# Reading the interface between a minibinder and glutathione peroxidase

The target is a glutathione peroxidase from Alphaproteobacteria: MRNLLNTGLCGFICLMIGNSAMASDKATNAYDFSFPSIDGGEIDLADYRGKAVLVVNTASMCGYTPQYTGLQALWSDYRADGLVVLGVPSGDFGGQEYADDSEIKDFCTVNFDVDFPMTTKQSVRGEDAHPFFKWAEAELGSDQAPKWNFHKYLVDPNGNLVASFATRIKPEDDVVVSAIKEALSGS

The starting design is a 65-residue minibinder: MDEEEFSNRFIDLNKLTDEQADRVLSAIRSEKGKEIFKELYQFYLDNGLEAGLKRFYEIYKEEIQ

Structure prediction before any mutation:
């Protein structure tokens, strides 16, 4: 009688454990990606588990650069609540970014007091896009992918991509702030 | 309406793409463009929205071409 009980329970547990591929599918999300940091080293999105992440493709010579101020304000206001603002510099739209990452960092710091995390310059569209941006386009569709500088993706505290915001939607707009608050409270 | 709302009304009326709006906003914020835009904004306050938007178009039409 004791051997039958052990055999049945072991079979079920082994099957569940043997299907680690299903657990890997659940782990396929924002936490699979990392970026080189503009400050050196790596920004591993898995380190942001439990936090909301606003991922924004940026450019230093863009008419939308006043949005850096709003992004810094979001970072300052919500970082204690679990928001990360992540800037991803890119020259993909209009070539409006410096070649050197040091110039990018200096521009953002000097002109806008940016101290949120930033990556090195990346591609954010097309075949050469960073894997995060390819994944994000596959998740939300091409109509919600970056069409210009200062496009925004929102990742929730579980690593799921839950929203995008087009260039003209400012960081401080109610639609952005409400989505951040919902992500931080609803997870 | 304030300067930003006035600029946004121009962008919306002319259905500018993000690239065209980028060029207009960059011109407005340029060292030489700041004074031109301040005068344009004052013209809107003095003459009303329709006249202001028409003059806005005349000043920035190359940026939206």
């Amino acid at each position: 009688m004791r051997n039958l009980l052990n055999t049945g329970l072991c079979g079920f547990i082994c099957l569940m454990i043997g299907n680690s591929a299903m657990a890997s599918d659940k782990a396929t999300n924002a936490y699979d990606f990392s970026f080189p940091s503009i400050d050196g080293g790596e920004i591993d999105l898995a380190d942001y588990r439990g936090k909301a992440v606003l991922v924004v493709n940026t450019a230093s010579m863009c008419g939308y650069t006043p949005q850096y101020t709003g992004l810094q304000a979001l970072w300052s206001d919500y970082r204690a609540d679990g928001l990360v603002v992540l800037g991803v510099p890119s020259g993909d739209f209009g070539g409006q970014e410096y070649a050197d990452d040091s110039e990018i960092k200096d521009f953002c710091t000097v002109n806008f007091d940016v101290d949120f995390p930033m990556t090195t310059k990346q591609s954010v569209r097309g075949e050469d896009a960073h894997p995060f941006f390819k994944w994000a386009e596959a998740e939300l569709g091409s109509d919600q992918a970056p069409k210009w500088n200062f496009h925004k993706y929102l990742v929730d505290p579980n690593g799921n991509l839950v929203a995008s915001f087009a260039t003209r939607i400012k960081p401080e707009d109610d639609v952005v702030v409400s989505a951040i608050k919902e992500a931080l409270s609803g997870s | 309406m304030d300067e930003e709302e006035f600029s946004n009304r121009f962008i919306d009326l002319n259905k500018l793409t993000d690239e065209q709006a980028d060029r207009v906003l960059s011109a407005i914020r340029s060292e030489k463009g700041k004074e031109i835009f301040k005068e344009l904004y004052q013209f809107y306050l003095d003459n009303g929205l329709e006249a202001g938007l028409k003059r806005f178009y005349e000043i920035y039409k190359e940026e939206i071409q």

The site consists mostly of target loops. C62, G63 and Y64 lead into a helix bearing T65 and P66, while other loops supply Q96, the stretch from K147 to N149, and T167, R168, K170 and E172. Binder helix 2 lies against the target's G63, Y64 and W148, and helix 1 faces its positively charged R168 and K170.

All structures here are computed, so read every effect on binding as a prediction, not a measurement. Each variant is made from the best design so far, called the parent, and compared with it.

## The charged side chains of helices 1 and 2

Q: True or false: D18N/D22E strengthens predicted binding.

A: False; predicted binding gets weaker, and the parent stays. Binder D18 originally rests against target W148 and T167. Binder D22 nestles among target C62, Y64 and W148, hydrogen-bonding to Q96, W148 and the G63 backbone. With one charge removed and the other on a longer side chain, the binder sits differently, and both new residues merely graze target R168.

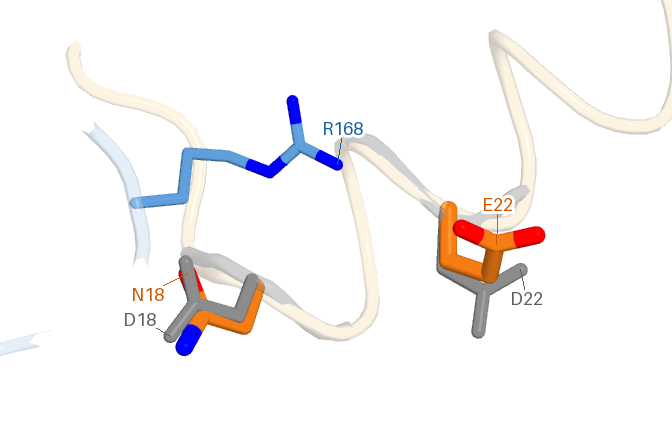
D22E and D18N appear with target R168, the parent overlaid on the new pose, with old side chains gray, new ones orange and target residues blue. Throughout, dashed lines are the polar contacts of just the one model drawn; the text counts only contacts that most of the models share.

Q: Is N8D/I11L/D12E/R29Q tolerated without loss of predicted affinity?

A: Yes, and predicted affinity even improves, making this the new parent. Binder D8 gains a salt bridge to target K170. Binder position 12 loses its bridge to target R168 and position 11 loosens against it, but that arginine now pairs with binder D18 and hydrogen-bonds to the L16 backbone. Binder Q29 preserves the contacts with target P66 and the G63 backbone. The rearranged charge pairs plausibly help, though no change is tested alone.

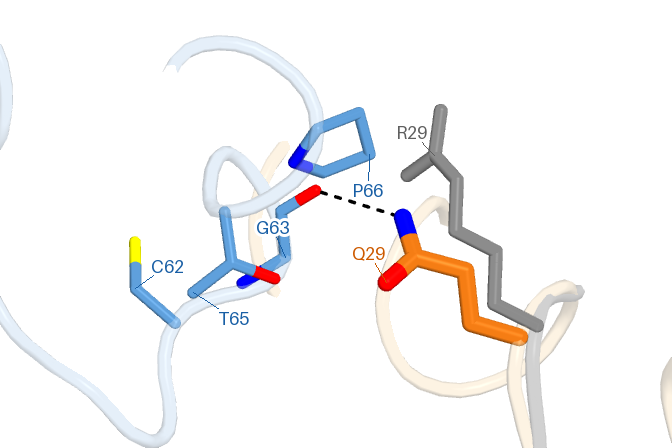
R29Q is shown with target C62, G63, T65 and P66.

Q: Should I expect D18A/E19R/D22E/L25I to leave binding intact, or change it?

A: Expect a large change for the worse. In the parent, binder D18, E19 and D22 all touch target W148, and binder L25 covers target G63 and Y64. The variant cannot be placed reliably, so its contacts are unknown. Removing acids and adding an arginine may suit this positively charged area poorly.

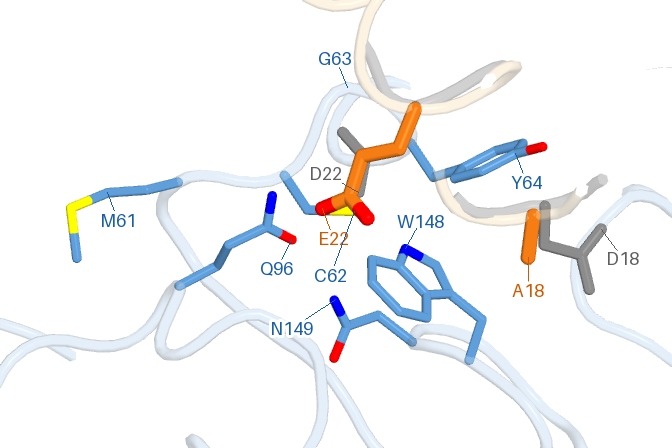
D22E and D18A are overlaid on the parent's pose near target G63, Y64, Q96 and W148.

Q: Does E4D/D18E make the modeled binder stick better?

A: No, it makes predicted binding much worse, with no dependable arrangement of the complex. The parent pairs binder E4 with target K170 and binder D18 with target R168. Both changes preserve charge, which suggests that side-chain length matters at one or both positions.

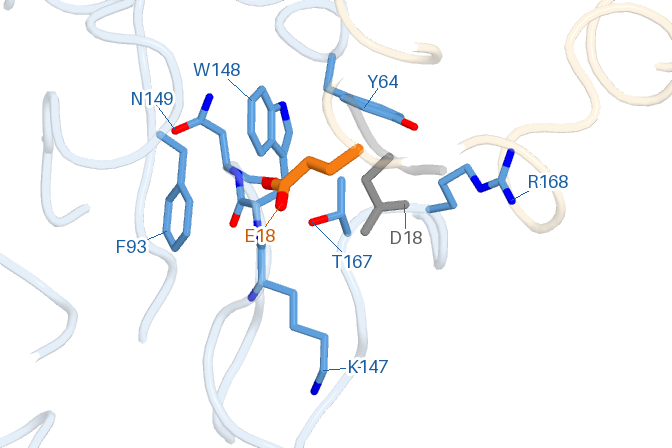
D18E is overlaid on the parent's pose beside target W148, T167 and R168.

Q: True or false: D22R/Q29E strengthens predicted binding.

A: False; predicted binding gets far weaker, and the binder's placement becomes uncertain. Binder D22 and Q29 both hydrogen-bond to the target's G63 backbone in the parent. Arginine is much larger than aspartate and cannot replace it as a hydrogen-bond acceptor, while glutamate lacks glutamine's donor group. Either difference could disrupt those bonds.

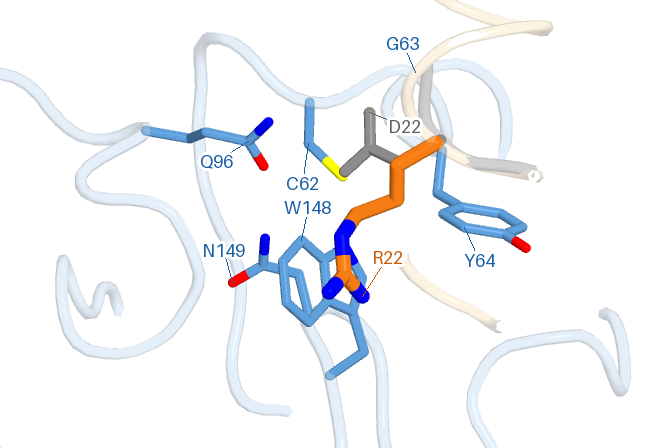
D22R is overlaid on the parent's pose among target G63, Y64, Q96 and W148.

## Helix 2 and its surroundings

Q: Is A21G/K32E tolerated without loss of predicted affinity?

A: Yes, computed affinity improves, and both changes carry forward. Binder A21 brushes target Y64 and R168, whereas G21 brushes only Y64. Binder position 32 has no lasting contact either way. Elsewhere, binder L11 settles against target R168. Losing a methyl group may allow a closer fit, or the added negative charge may help, but the contacts do not settle the cause.

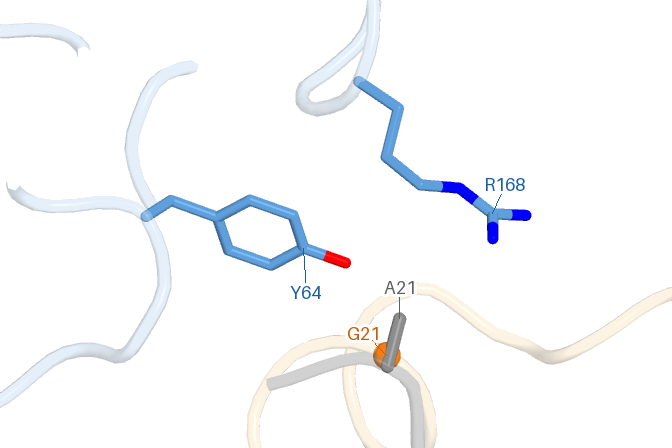
A21G is shown with target Y64 and R168.

Q: Should I expect E12Q/T17S/L25K/Q29M to leave binding intact, or change it?

A: Expect much weaker binding, with no trustworthy pose. Binder E12 and T17 only skim the target in the parent, while L25 and Q29 lie along the target's G63, Y64 and P66. Lysine puts a charge where leucine offers a nonpolar surface, and methionine lacks glutamine's hydrogen-bonding amide, so both are plausible causes.

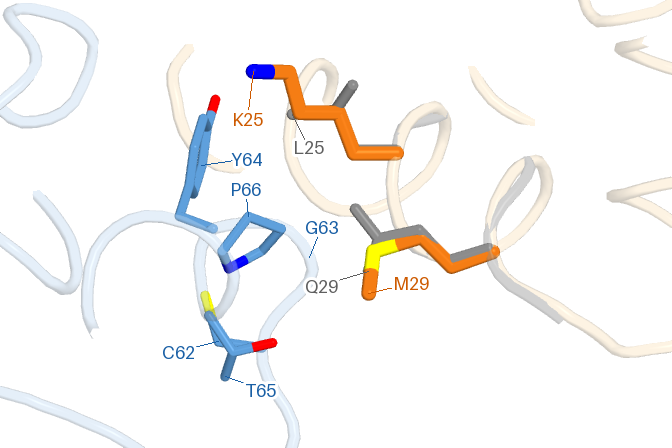
Q29M and L25K are overlaid on the parent's pose along target C62 through P66.

Q: Is E12R/G21N/D22V/Q29K predicted to make the binder stick better?

A: No, predicted binding is far worse, and no convincing complex emerges. Valine cannot reproduce the side-chain hydrogen bonds from binder D22 to target G63, Q96 and W148. Binder R12 may also repel target R168, N21 may crowd target Y64, and K29 may disturb the contact with target G63.

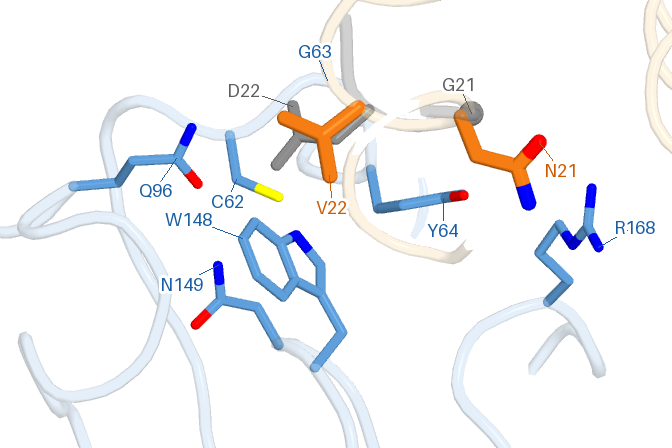
D22V and G21N are overlaid on the parent's pose near target Y64, Q96, W148 and R168.

Q: True or false: D18F/L25I strengthens predicted binding.

A: False; predicted binding falls sharply, leaving the new contacts undefined. Binder D18 lies against target W148 and T167, pairs with R168, and makes a backbone hydrogen bond to Y64. Phenylalanine adds bulk and cannot form the salt bridge. Isoleucine branches closer to the backbone than leucine and may fit target G63 and Y64 less well.

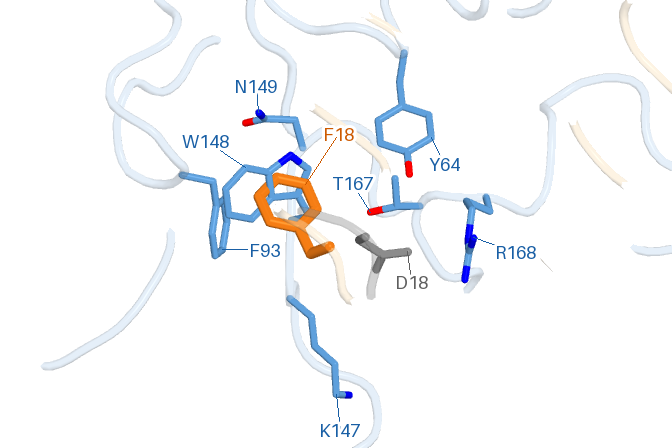
D18F is overlaid on the parent's pose among target Y64, W148, T167 and R168.

Q: Is E4N/E12W/D22Y/L25I tolerated without loss of predicted affinity?

A: No, a great deal of predicted affinity is lost, along with any clear placement. Binder N4 lacks the charge that pairs with target K170, and tyrosine is probably too large for binder D22's niche beside target Y64 and W148. The accompanying changes at binder positions 12 and 25 may contribute too.

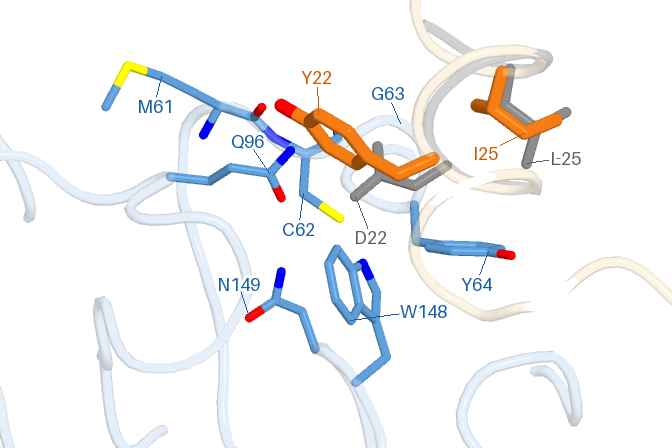
D22Y and L25I are overlaid on the parent's pose near target C62, G63, Y64 and W148.

## Helices 1 and 4

Q: Should I expect E3Q/L13V/A51K/E63K to leave binding intact, or change it?

A: Expect a change for the better; this variant becomes the parent. Binder positions 3 and 13 lie in helix 1, and 51 and 63 in helix 4. None keeps a stable contact with the target before or after, so contacts do not explain the gain. An effect on the binder's fold or charge distribution is possible.

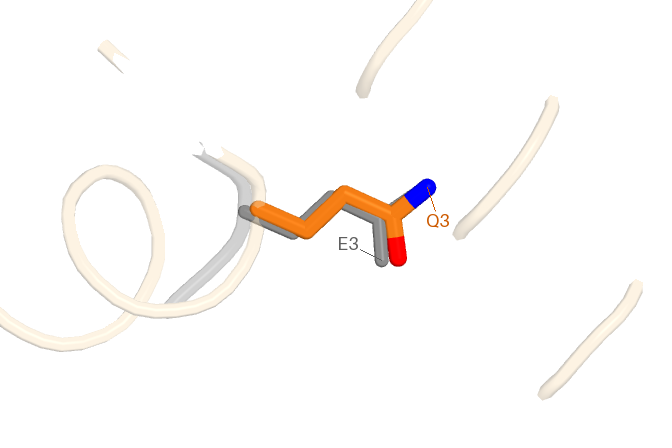
E3Q is shown with no target residue close enough to draw.

Q: Does E12D/K63H make the modeled binder hold on more tightly?

A: No, it makes predicted binding much worse. Binder position 12 returns to its starting aspartate, and position 63 takes a mostly neutral histidine. Neither engages the target consistently in parent or variant, so the contacts leave this large loss unexplained.

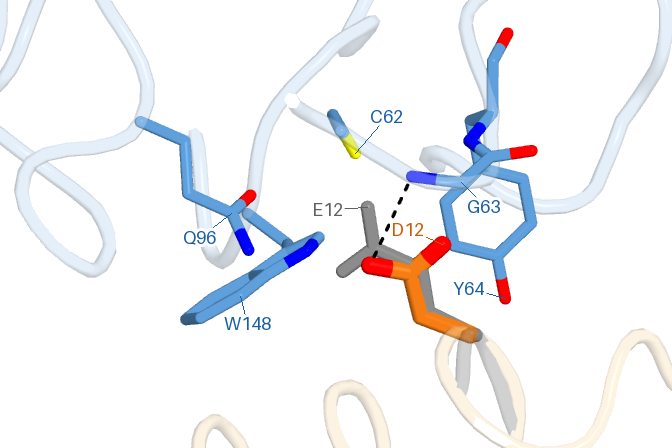
E12D appears with target C62, G63, Y64, Q96 and W148, the parent overlaid on the new pose.

## The connecting loop and the face of helix 2

Q: True or false: L16P/D18P/L25F/Q29V strengthens predicted binding.

A: False; computed binding is far weaker, and the pose is unresolved. In the parent, binder L16 and D18 make backbone hydrogen bonds to target R168 and Y64, respectively. Proline restricts the backbone and removes its amide hydrogen, which could distort this stretch. Binder F25 also adds bulk beside target Y64, and V29 lacks a polar side chain for target G63.

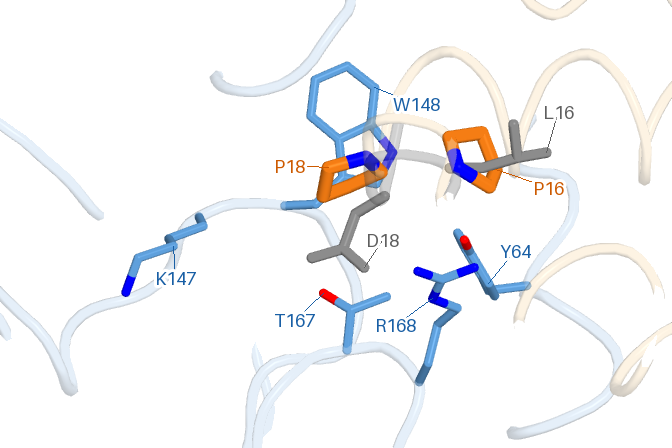
D18P and L16P are overlaid on the parent's pose near target Y64, W148, T167 and R168.

Q: Is D18Q/E19I tolerated without loss of predicted affinity?

A: No, predicted affinity drops steeply, and the variant has no reliable placement. Both binder acids lean on target W148 in the parent, and D18 also pairs with target R168. Glutamine is polar but longer and neutral, so losing that salt bridge is a reasonable explanation, although isoleucine may also fit poorly.

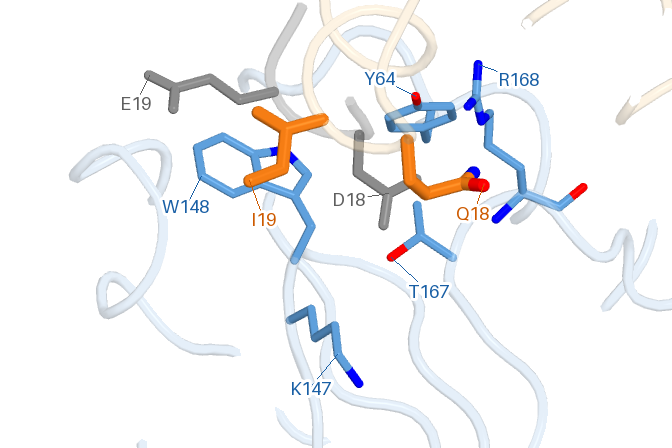
D18Q and E19I are overlaid on the parent's pose beside target K147, W148 and R168.

Q: Should I expect E4A/D22L to leave binding intact, or change it?

A: Expect it to become much worse, with no well-defined complex. Alanine removes the charge linking binder E4 to target K170. Leucine branches like aspartate but cannot make binder D22's side-chain hydrogen bonds. Losing either set of polar interactions could account for the result.

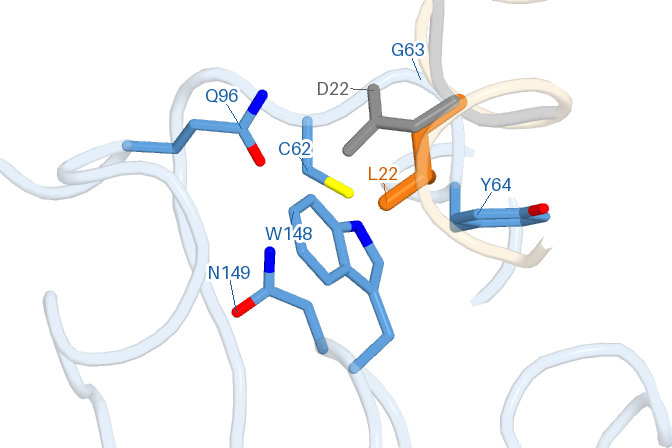
D22L is overlaid on the parent's pose among target G63, Y64, Q96 and W148.

Q: Is L11Q/T17L/G21I/L25T predicted to make the binder stick better?

A: No, predicted binding is far worse, and where the binder sits is unclear. Polar residues replace binder L11, which rests on target R168, and binder L25, which covers target G63 and Y64. Meanwhile, binder positions 17 and 21, which only graze the target, grow bulkier. Lost packing and new crowding are both possible.

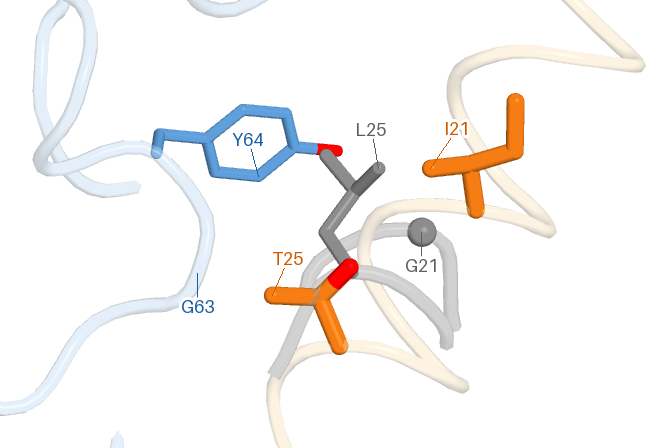
L25T and G21I are overlaid on the parent's pose beside target G63 and Y64.

## The whole interface

The best design carries E3Q/N8D/I11L/D12E/L13V/A21G/R29Q/K32E/A51K/E63K. It is predicted to bind far better than the starting design, with a confidently modeled interface.

Its sequence is: MDQEEFSDRFLEVNKLTDEQGDRVLSAIQSEEGKEIFKELYQFYLDNGLEKGLKRFYEIYKEKIQ

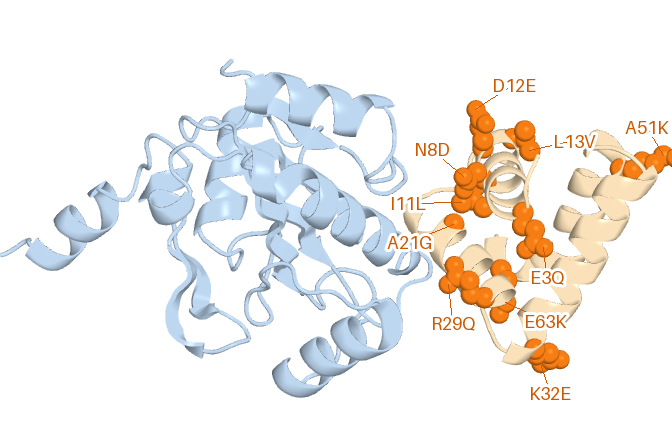
The final complex shows the target in pale blue and the binder in pale orange, with side chains that differ from the start as orange spheres.

The predictions favor short acidic side chains at binder positions 18 and 22. D22 hydrogen-bonds to the target's G63 backbone, Q96 and W148, while D18 sits against the target's W148 and T167 and pairs with its R168. Along the same helix, they favor E19 against target W148, leucine at 25 over target G63 and Y64, and polar S26 and Q29 bonding to the target's G63 backbone. Binder position 21 stays small.

On helix 1, the favored design offers the acids E4 and D8 to target K170 and nonpolar L11 to target R168, which also meets the binder's L16 backbone. Positions without direct contacts deserve attention too, since changes there move predicted binding in both directions.

The predictions argue against lengthening or neutralizing binder D18 and D22, replacing L25, or putting proline at the entrance to helix 2. Every variant that changes E4, D18, D22 or L25 fares worse, even with conservative substitutions. Those changes always come with others, so the evidence favors preserving these residues as a group, in both shape and chemistry.